Student: The target is flagellar FliJ protein from Priestia: MTEKQKTRLEELMKQVVIERRSLSKKELKELHSLLAMEIAELEAQKKEANSDRFSLVVDIGFYKGMQKKVVKLQERKPLGQQLEDQIAFMEKAIQQMETESTQLKEKREQEQFYKQYEEKYNRDIDNVF

The starting antibody Fv, with each chain numbered sequentially: VH: QVQLVQSGAEVKKPGSSVKVSCKASGYISFSQQIHWVRQAPGQGLEWMGWIIIFNGGTQYNEKFKGRVTITADKSTSTAYMELSSLRSEDTAVYYCARGKAGLEYWGQGTTVTVSS VL: DIQMTQSPSSLSASVGDRVTITCKASQNINKALAWYQQKPGKAPKSLISSASTLQSGVPSRFSGSGSGTDFTLTISSLQPEDFATYFCQQDLLPTPTFGQGTKVEIK

Structure prediction before any mutation:
Amino acid sequence: MTEKQKTRLEELMKQVVIERRSLSKKELKELHSLLAMEIAELEAQKKEANSDRFSLVVDIGFYKGMQKKVVKLQERKPLGQQLEDQIAFMEKAIQQMETESTQLKEKREQEQFYKQYEEKYNRDIDNVF
Amino acid sequence: QVQLVQSGAEVKKPGSSVKVSCKASGYISFSQQIHWVRQAPGQGLEWMGWIIIFNGGTQYNEKFKGRVTITADKSTSTAYMELSSLRSEDTAVYYCARGKAGLEYWGQGTTVTVSS
Amino acid sequence: DIQMTQSPSSLSASVGDRVTITCKASQNINKALAWYQQKPGKAPKSLISSASTLQSGVPSRFSGSGSGTDFTLTISSLQPEDFATYFCQQDLLPTPTFGQGTKVEIK
């Protein structure tokens, strides 16, 4: 990456991470490209060093996490579609509960709740991040 | 390019606290740690802790038993290290440093003298 | 915590000498080792990362080797500007640790 590209990546990252600004579709595409280039440089350093140094692992994970977030933002659904999807999820959950009865059903629901909580926690970290 | 600029020298009494600043300028990865490392006169380098500016995550050297607090202001790209309950053996030069492969960039150092 | 032990603690050498400094880790750190040079009154300067990778602008007379627990910094032909204290450091774990230092003095 050139110094100009590194400066541009840093500026877009500040807007997303610090200023919490919504980026345009053009800016998201640019950010995705710059992130891909930075990740490639870091992966090459990891391969050359043949080492999982803590700071290098953190950097790669951070930029890959940001790239995943950018992809999700490029694919974001309209509010109405998000609501429809949530309703469909709730309807499916209710249907599953209606087909089950007894203590085993309650135990499975508790285990599924903890699994979904863990997945939501990871999602919430991505949103704050 | 990348520069770490620290606050000026300090003279402190035992039992007081000191807060040293480290302003990062130029390109810096938000995911990188800013490390604090001190060096007593004629002695080696002693790692104190680090902070990741973007999320405030910290790690500390247990030797300091909670006497050290590292904070950051991400809007100014500035890290701070506060050492409390100062003792004469805390007399040292305090450095901030960062890097992807080892600590590539170092601040100029901040001399802290603890004397009665 | 990973302890880093350097040897020797100090040495005297003449310009042109080959100097070897060793660093031993208390457990396997693969190649996650850095070397620093420090002159009096100055901040440390990064010389080598990943056990053997020379940092930009570092003279080729400096070299590093090793993997696992035993590491070596070599200066092939000591120059007047190389009289300094040298430190190793592991950066494998979130809690990095330094060796105690090796002072290279003029004979």
């Amino acid at each position: 990456m050139t110094e100009k590209q590194k400066t541009r990546l840093e500026e877009l990252m500040k807007q997303v991470v610090i200023e919490r600004r919504s980026l345009s579709k053009k800016e998201l595409k640019e950010l995705h490209s710059l992130l891909a280039m930075e990740i490639a440089e870091l992966e090459a350093q990891k391969k050359e060093a043949n080492s999982d140094r803590f700071s290098l692992v953190v950097d790669i994970g951070f930029y890959k996490g940001m790239q995943k977030k950018v992809v999700k933002l490029q694919e974001r659904k309209p509010l109405g579609q998000q609501l429809e999807d949530q309703i469909a999820f709730m309807e499916k959950a209710i249907q599953q509960m209606e087909t089950e009865s007894t203590q085993l059903k309650e135990k499975r629901e508790q285990e599924q709740f903890y699994k979904q909580y863990e997945e939501k926690y990871n999602r919430d970290i991505d949103n704050v991040f | 390019q990348v520069q770490l600029v620290q606050s000026g020298a300090e003279v402190k009494k035992p039992g007081s606290s000191v807060k040293v600043s480290c302003k990062a300028s130029g390109y810096i990865s938000f995911s990188q740690q800013i490390h604090w490392v001190r060096q007593a006169p004629g002695q080696g380098l002693e790692w104190m802790g680090w902070i990741i500016i973007f999320n405030g995550g910290t790690q500390y050297n247990e030797k300091f038993k909670g006497r050290v607090t590292i904070t950051a202001d991400k809007s100014t790209s500035t890290a701070y290290m506060e050492l409390s309950s100062l003792r004469s053996e805390d007399t040292a030069v305090y450095y901030c440093a960062r890097g992807k492969a080892g600590l590539e960039y170092w601040g100029q150092g901040t001399t802290v003298t603890v004397s009665s | 915590d990973i302890q880093m032990t350097q040897s020797p603690s100090s040495l005297s050498a003449s310009v042109g000498d080959r100097v070897t400094i060793t660093c031993k880790a208390s457990q396997n750190i693969n190649k996650a080792l850095a070397w620093y040079q420090q002159k009096p009154g100055k901040a440390p300067k990064s010389l080598i990362s990943s056990a053997s990778t020379l940092q930009s602008g570092v003279p080729s007379r400096f070299s590093g080797s090793g993997s696992g627990t035993d590491f070596t910094l070599t200066i092939s032909s000591l120059q007047p500007e190389d009289f300094a204290t040298y430190f190793c450091q592991q950066d494998l774990l979130p809690t990095p640790t330094f060796g105690q230092g090796t002072k290279v003095e003029i004979k």

Tutor: Every structure and binding effect we discuss is a computational prediction, not a measurement.

Student: What is your best estimate: does heavy-chain I28Y/G57N/K100R with light-chain T53K strengthen, weaken or preserve binding?

Tutor: Strengthens, by this estimate, so it becomes the reference, our running best. A credible pose emerges where the start has none. Heavy-chain Arg100 forms salt bridges with target Glu38 and Asp59, as does light-chain Lys53 with target Glu48. Heavy-chain Tyr28 hydrogen-bonds to target Glu10 and Glu38, and heavy-chain Asn57 meets target Lys120. Positive charge probably suits these acidic patches, though no mutation earns credit alone.

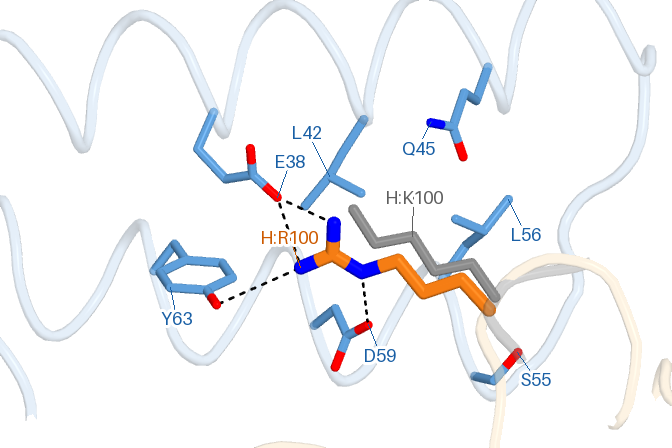
Heavy-chain K100R, old side chain gray and new orange, with target residues including Glu38 and Asp59 in blue. Dashes in these pictures mark polar contacts in a single prediction; the description keeps to bonds found in a majority of the models.

Student: Does adding heavy-chain S29N/S31P/Q32G make it bind more tightly or more loosely?

Tutor: More tightly, as modelled, and we keep these mutations. Heavy-chain Asn29 hydrogen-bonds to target Glu10, which serine only grazes. Heavy-chain Pro31 retains serine's packing against target Phe62 and adds Asp59, while heavy-chain Gly32 gives up only a faint contact. Proline's rigidity and glycine's freedom to turn may help shape the loop.

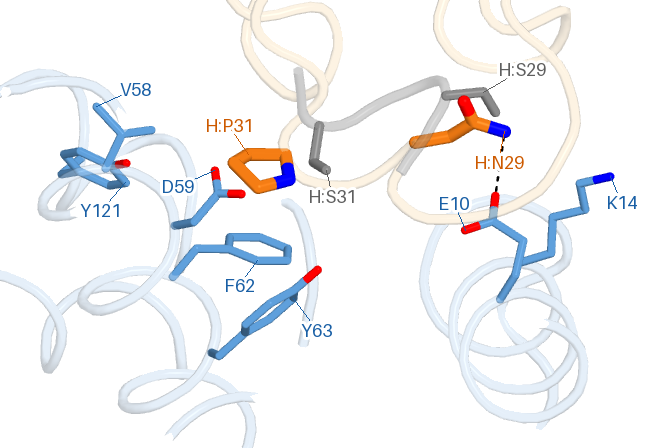
Heavy-chain S29N/S31P with target Glu10, Asp59 and Phe62.

Student: Would you expect heavy-chain N57A/L103F to help engage the target?

Tutor: Yes, it is expected to help, and this becomes the reference. Heavy-chain Ala57 rests against target Tyr117 instead of Lys120, plausibly because a methyl group suits an aromatic neighbour. Heavy-chain residue 103 makes no lasting target contact before or after. Light-chain Leu92 also gains a backbone hydrogen bond with target Phe54. Either mutation could be responsible.

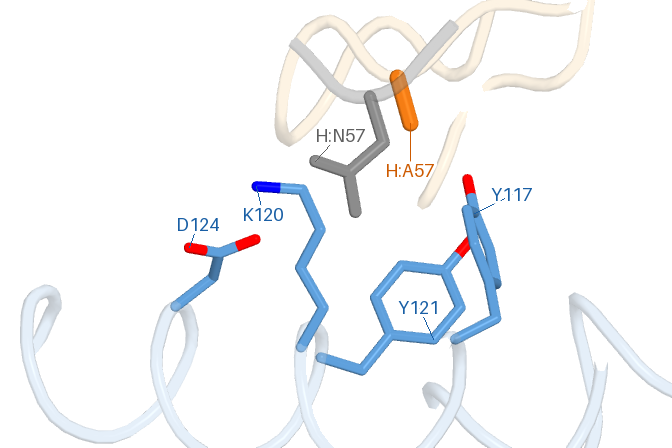
Heavy-chain N57A with target Tyr117 and Lys120.

Student: What is your estimate for heavy-chain Q33S with light-chain D91Y?

Tutor: Predicted binding weakens greatly, so the reference stays. Light-chain Tyr91 still lies against target Arg53 but cannot make aspartate's salt bridge. Heavy-chain Ser33 loses glutamine's packing against target Phe54. Lost charge and shorter reach may both matter.

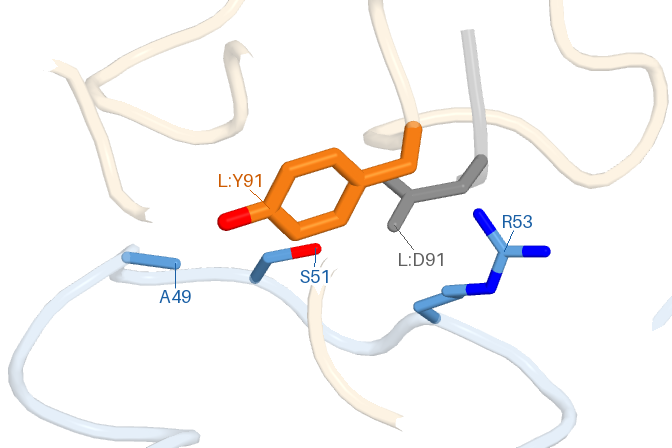
Light-chain D91Y with target Ala49, Ser51 and Arg53.

Student: Is binding tighter or looser with heavy-chain Q33M/I52W and light-chain L92S?

Tutor: Far looser, by prediction, so we drop them. The new heavy-chain residues keep their predecessors' partners and add target Val58, with tryptophan also reaching target Phe62. However, light-chain Ser92 loses the backbone bond to target Phe54, and heavy-chain Arg100 its bond to target Tyr63. Extra hydrophobic contact apparently does not compensate.

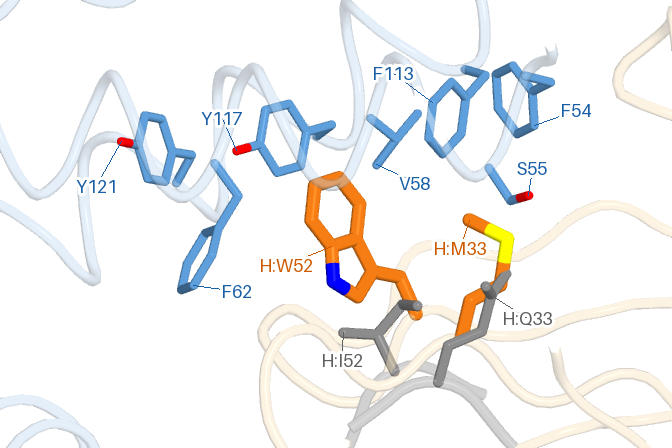
Heavy-chain Q33M/I52W with target Phe54, Val58, Phe62 and Tyr117.

Student: Should heavy-chain G26L/Y27N with light-chain A32V help?

Tutor: No, it is expected to hinder engagement severely; the reference stands. Heavy-chain Tyr27 hydrogen-bonds to target Glu3 and lies along Glu3, Lys6 and Glu10, whereas asparagine merely brushes Glu10. The large ring probably spans those helical turns better. The other mutated sites change their contacts little.

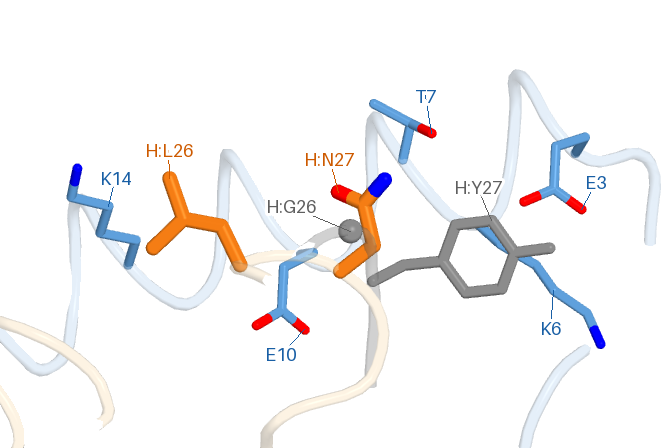
Heavy-chain G26L/Y27N with target Glu3, Lys6 and Glu10.

Student: Does heavy-chain Y27G/Y28Q/F54S with light-chain K53V strengthen, weaken or preserve binding?

Tutor: It weakens computed binding sharply and is not kept. Heavy-chain Phe54 nestles among target Val17, Phe62, Tyr121, Asp124, Ile125 and Val128, a mostly hydrophobic cluster where serine reaches only Phe62. The packing of both heavy-chain tyrosines also goes, as does the light-chain salt bridge to target Glu48. Any of these losses could contribute.

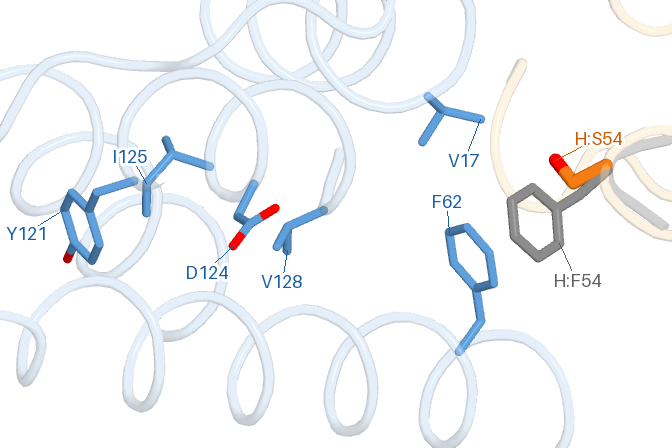
Heavy-chain F54S with target Val17, Phe62, Tyr121 and Ile125.

Student: Would heavy-chain G102W with light-chain K31I/L92E bind more tightly or more loosely than the reference?

Tutor: Much more loosely, as modelled, so we discard it. Heavy-chain Trp102 packs against target Arg53, which glycine scarcely reaches, and light-chain Glu92 hydrogen-bonds to target Ser51. Yet light-chain positions 31 and 92 lose their backbone bonds to target Ala49 and Phe54, respectively. Changing side chains may have displaced the backbone.

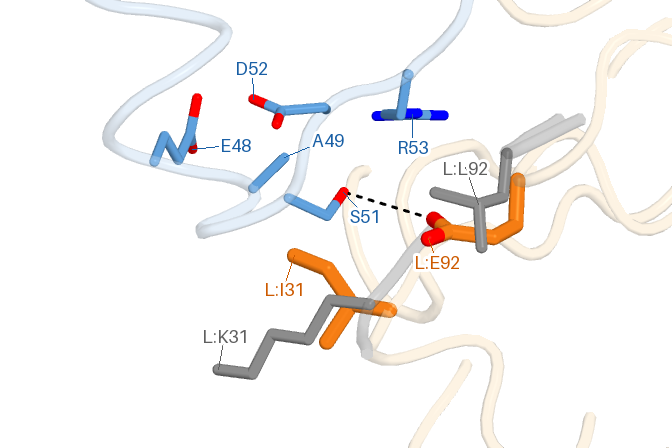
Light-chain K31I/L92E with target Ala49, Ser51 and Arg53.

Student: Would you expect heavy-chain Y27K with light-chain A32E to help?

Tutor: No, predicted engagement suffers greatly, and the reference holds. Heavy-chain Lys27 forms a salt bridge with target Glu3, and light-chain Glu32 with target Arg53, where alanine simply packs. But tyrosine's broad contact disappears, and heavy-chain Asn29 lets go of target Glu10. Matching charges seems insufficient when the surrounding fit deteriorates.

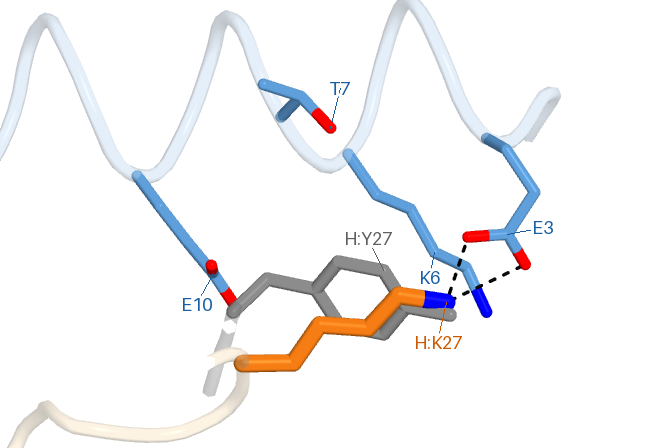
Heavy-chain Y27K with target Glu3, Lys6 and Glu10.

Student: How do you estimate light-chain N30F/S50A/L92I/P94G affects binding?

Tutor: It weakens it greatly, by this estimate, and is set aside. Light-chain positions 30, 50 and 92 lose hydrogen bonds to target Asn50, Arg53 and Phe54, respectively. Light-chain Gly94 lacks proline's packing against target Phe54 and Tyr114. The target's polar loop may be poorly served by nonpolar replacements.

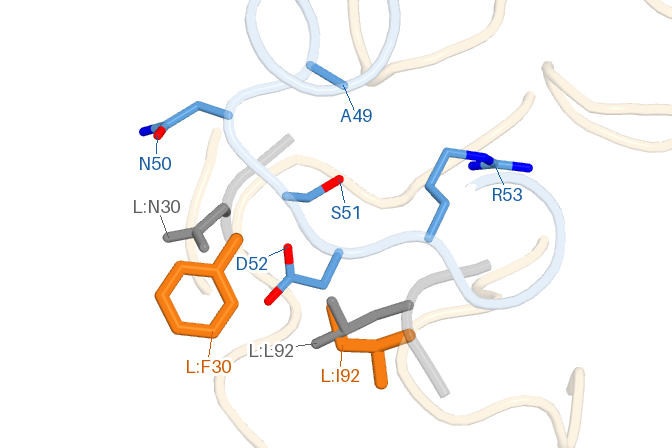
Light-chain N30F/L92I with target Asn50, Ser51, Asp52 and Arg53.

Student: Does heavy-chain F54M/R100I with light-chain K53N tighten or loosen binding?

Tutor: It loosens modelled binding by a wide margin, so we retain the reference. Heavy-chain Ile100 keeps arginine's packing against target Leu42 and Leu56 but forfeits the salt bridges. Light-chain Asn53 likewise cannot pair charges with target Glu48. Heavy-chain Met54 reaches target Ile18 and Phe62, missing most of the ring's partners. Both charge and shape probably contribute.

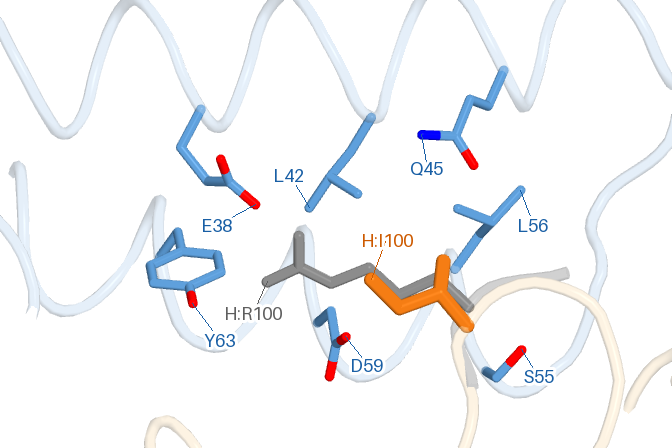
Heavy-chain R100I with target Glu38, Leu42, Leu56 and Asp59.

Student: Should heavy-chain N29Y/A101F with light-chain N30Q/L93N aid engagement?

Tutor: No, it is predicted to hinder it, and we leave it out. Heavy-chain Phe101 gains packing against target Gln45, Arg53 and Leu56, and light-chain Gln30 bonds to the backbone of target Asp52 instead of Asn50. But the pose shifts, and heavy-chain Tyr29 loses asparagine's hold on target Glu10. Added bulk may reseat the antibody.

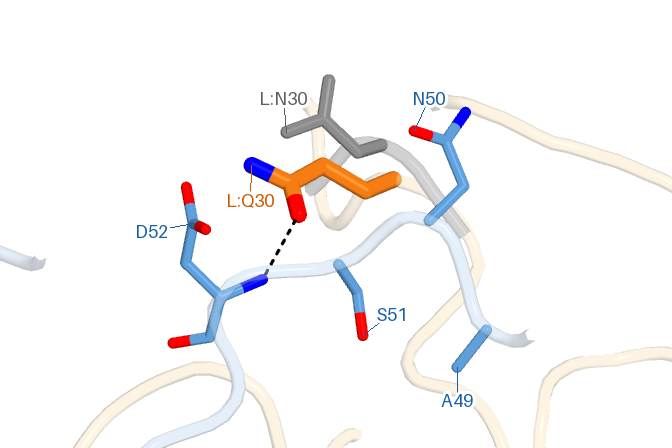
Light-chain N30Q with target Asn50, Ser51 and Asp52.

Student: What is your estimate for heavy-chain Y28F/N29D/F30L/A57N?

Tutor: Computed binding weakens, leaving the reference unchanged. Heavy-chain Asp29 puts negative charge beside target Glu10, probably trading a hydrogen bond for repulsion. Heavy-chain Leu30 loses phenylalanine's contacts with target Glu10, Lys14 and Ile18, while heavy-chain Phe28 and Asn57 only skim the target where their predecessors pack.

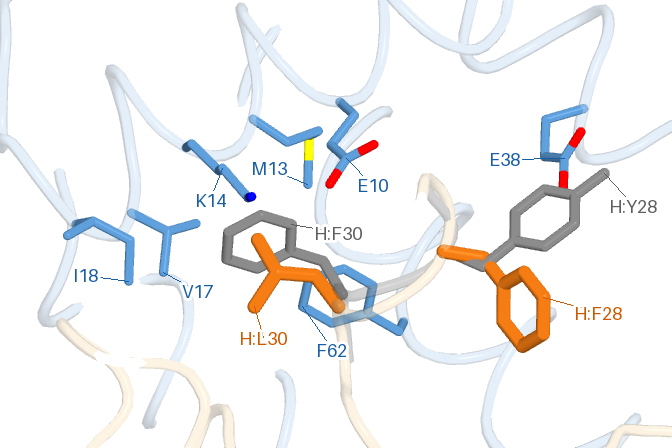
Heavy-chain Y28F/F30L with target Glu10, Met13, Val17 and Phe62.

Student: Is binding tighter or looser with heavy-chain Y27D/F30L and light-chain D91N?

Tutor: Far looser, by prediction, so these are dropped. No reliable pose remains, so new contacts cannot explain the result. Removing the heavy-chain rings and the light-chain charge that pairs with target Arg53 plausibly undermines both chains' footing.

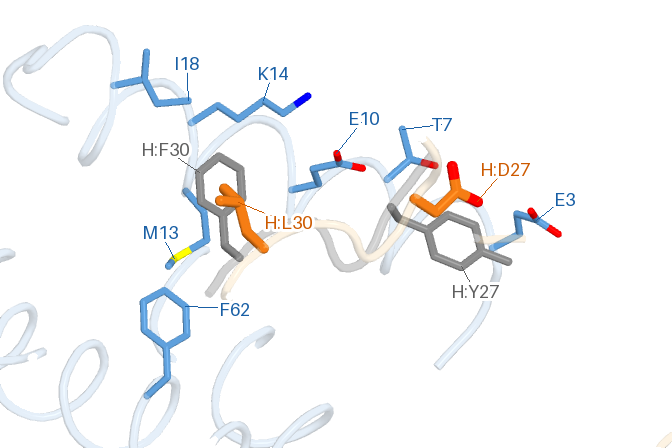
Heavy-chain Y27D/F30L with target Glu3, Glu10, Met13 and Phe62.

Student: Would you expect heavy-chain G99E with light-chain L92G/P94S to help?

Tutor: No, it is expected to hinder engagement badly, and the reference remains. Heavy-chain Glu99 turns a glancing contact with target Ser55 into a hydrogen bond. However, light-chain Gly92 loses the backbone bond to target Phe54, and light-chain Ser94 loses proline's packing. That light-chain loop may become too flexible.

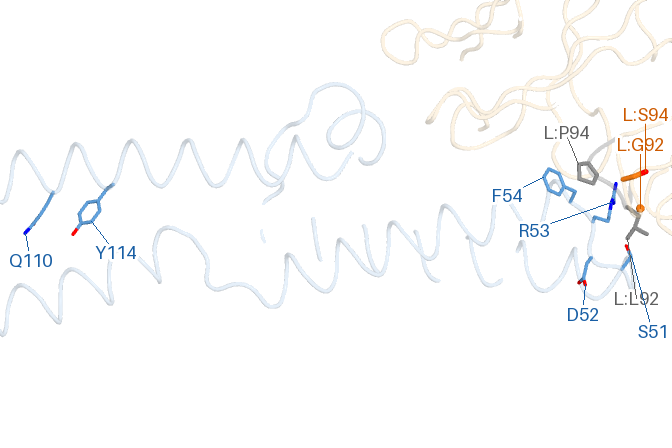
Light-chain L92G/P94S with target Arg53, Phe54 and Tyr114.

Student: Which design is best overall?

Tutor: The one from round three, carrying heavy-chain I28Y/S29N/S31P/Q32G/G57A/K100R/L103F and light-chain T53K. It is predicted to bind far better than the start, with moderate confidence in its interface.

Its sequence: VH: QVQLVQSGAEVKKPGSSVKVSCKASGYYNFPGQIHWVRQAPGQGLEWMGWIIIFNGATQYNEKFKGRVTITADKSTSTAYMELSSLRSEDTAVYYCARGRAGFEYWGQGTTVTVSS VL: DIQMTQSPSSLSASVGDRVTITCKASQNINKALAWYQQKPGKAPKSLISSASKLQSGVPSRFSGSGSGTDFTLTISSLQPEDFATYFCQQDLLPTPTFGQGTKVEIK

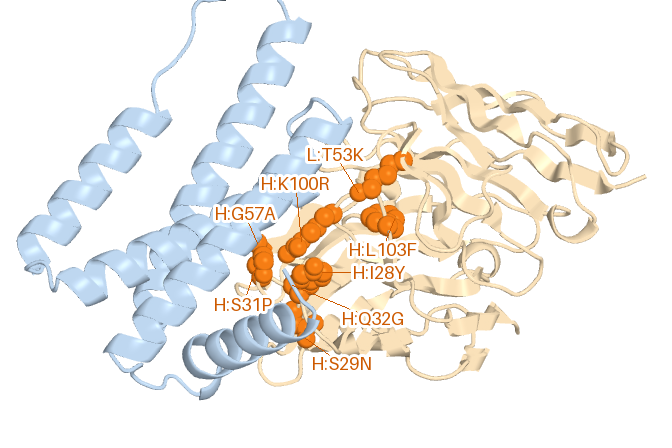
The final complex, target pale blue and binder pale orange, with side chains that differ from the start as orange spheres.

Student: What does this target want from a binder?

Tutor: The mutations come in groups, so individual preferences are inferences. On the heavy chain, the predictions favor aromatic rings against the target's helices: Tyr27, Tyr28, Phe30 and Phe54. They also favor neutral heavy-chain Asn29 beside target Glu10, compact heavy-chain Pro31 and Ala57 against target Phe62 and Tyr117, and positive heavy-chain Arg100 bridging target Glu38 and Asp59.

On the light chain, they favor positive Lys53 opposite target Glu48 and negative Asp91 opposite target Arg53. Light-chain Asn30 and Ser50 supply hydrogen bonds to the target's loop, light-chain Lys31 and Leu92 pair backbones on either side of it, and light-chain Pro94 rests on target aromatic rings.

The predictions argue against shrinking the heavy-chain rings, neutralizing the salt bridges, placing an acid beside target Glu10, or adding bulk and new charge pairs at the expense of existing contacts.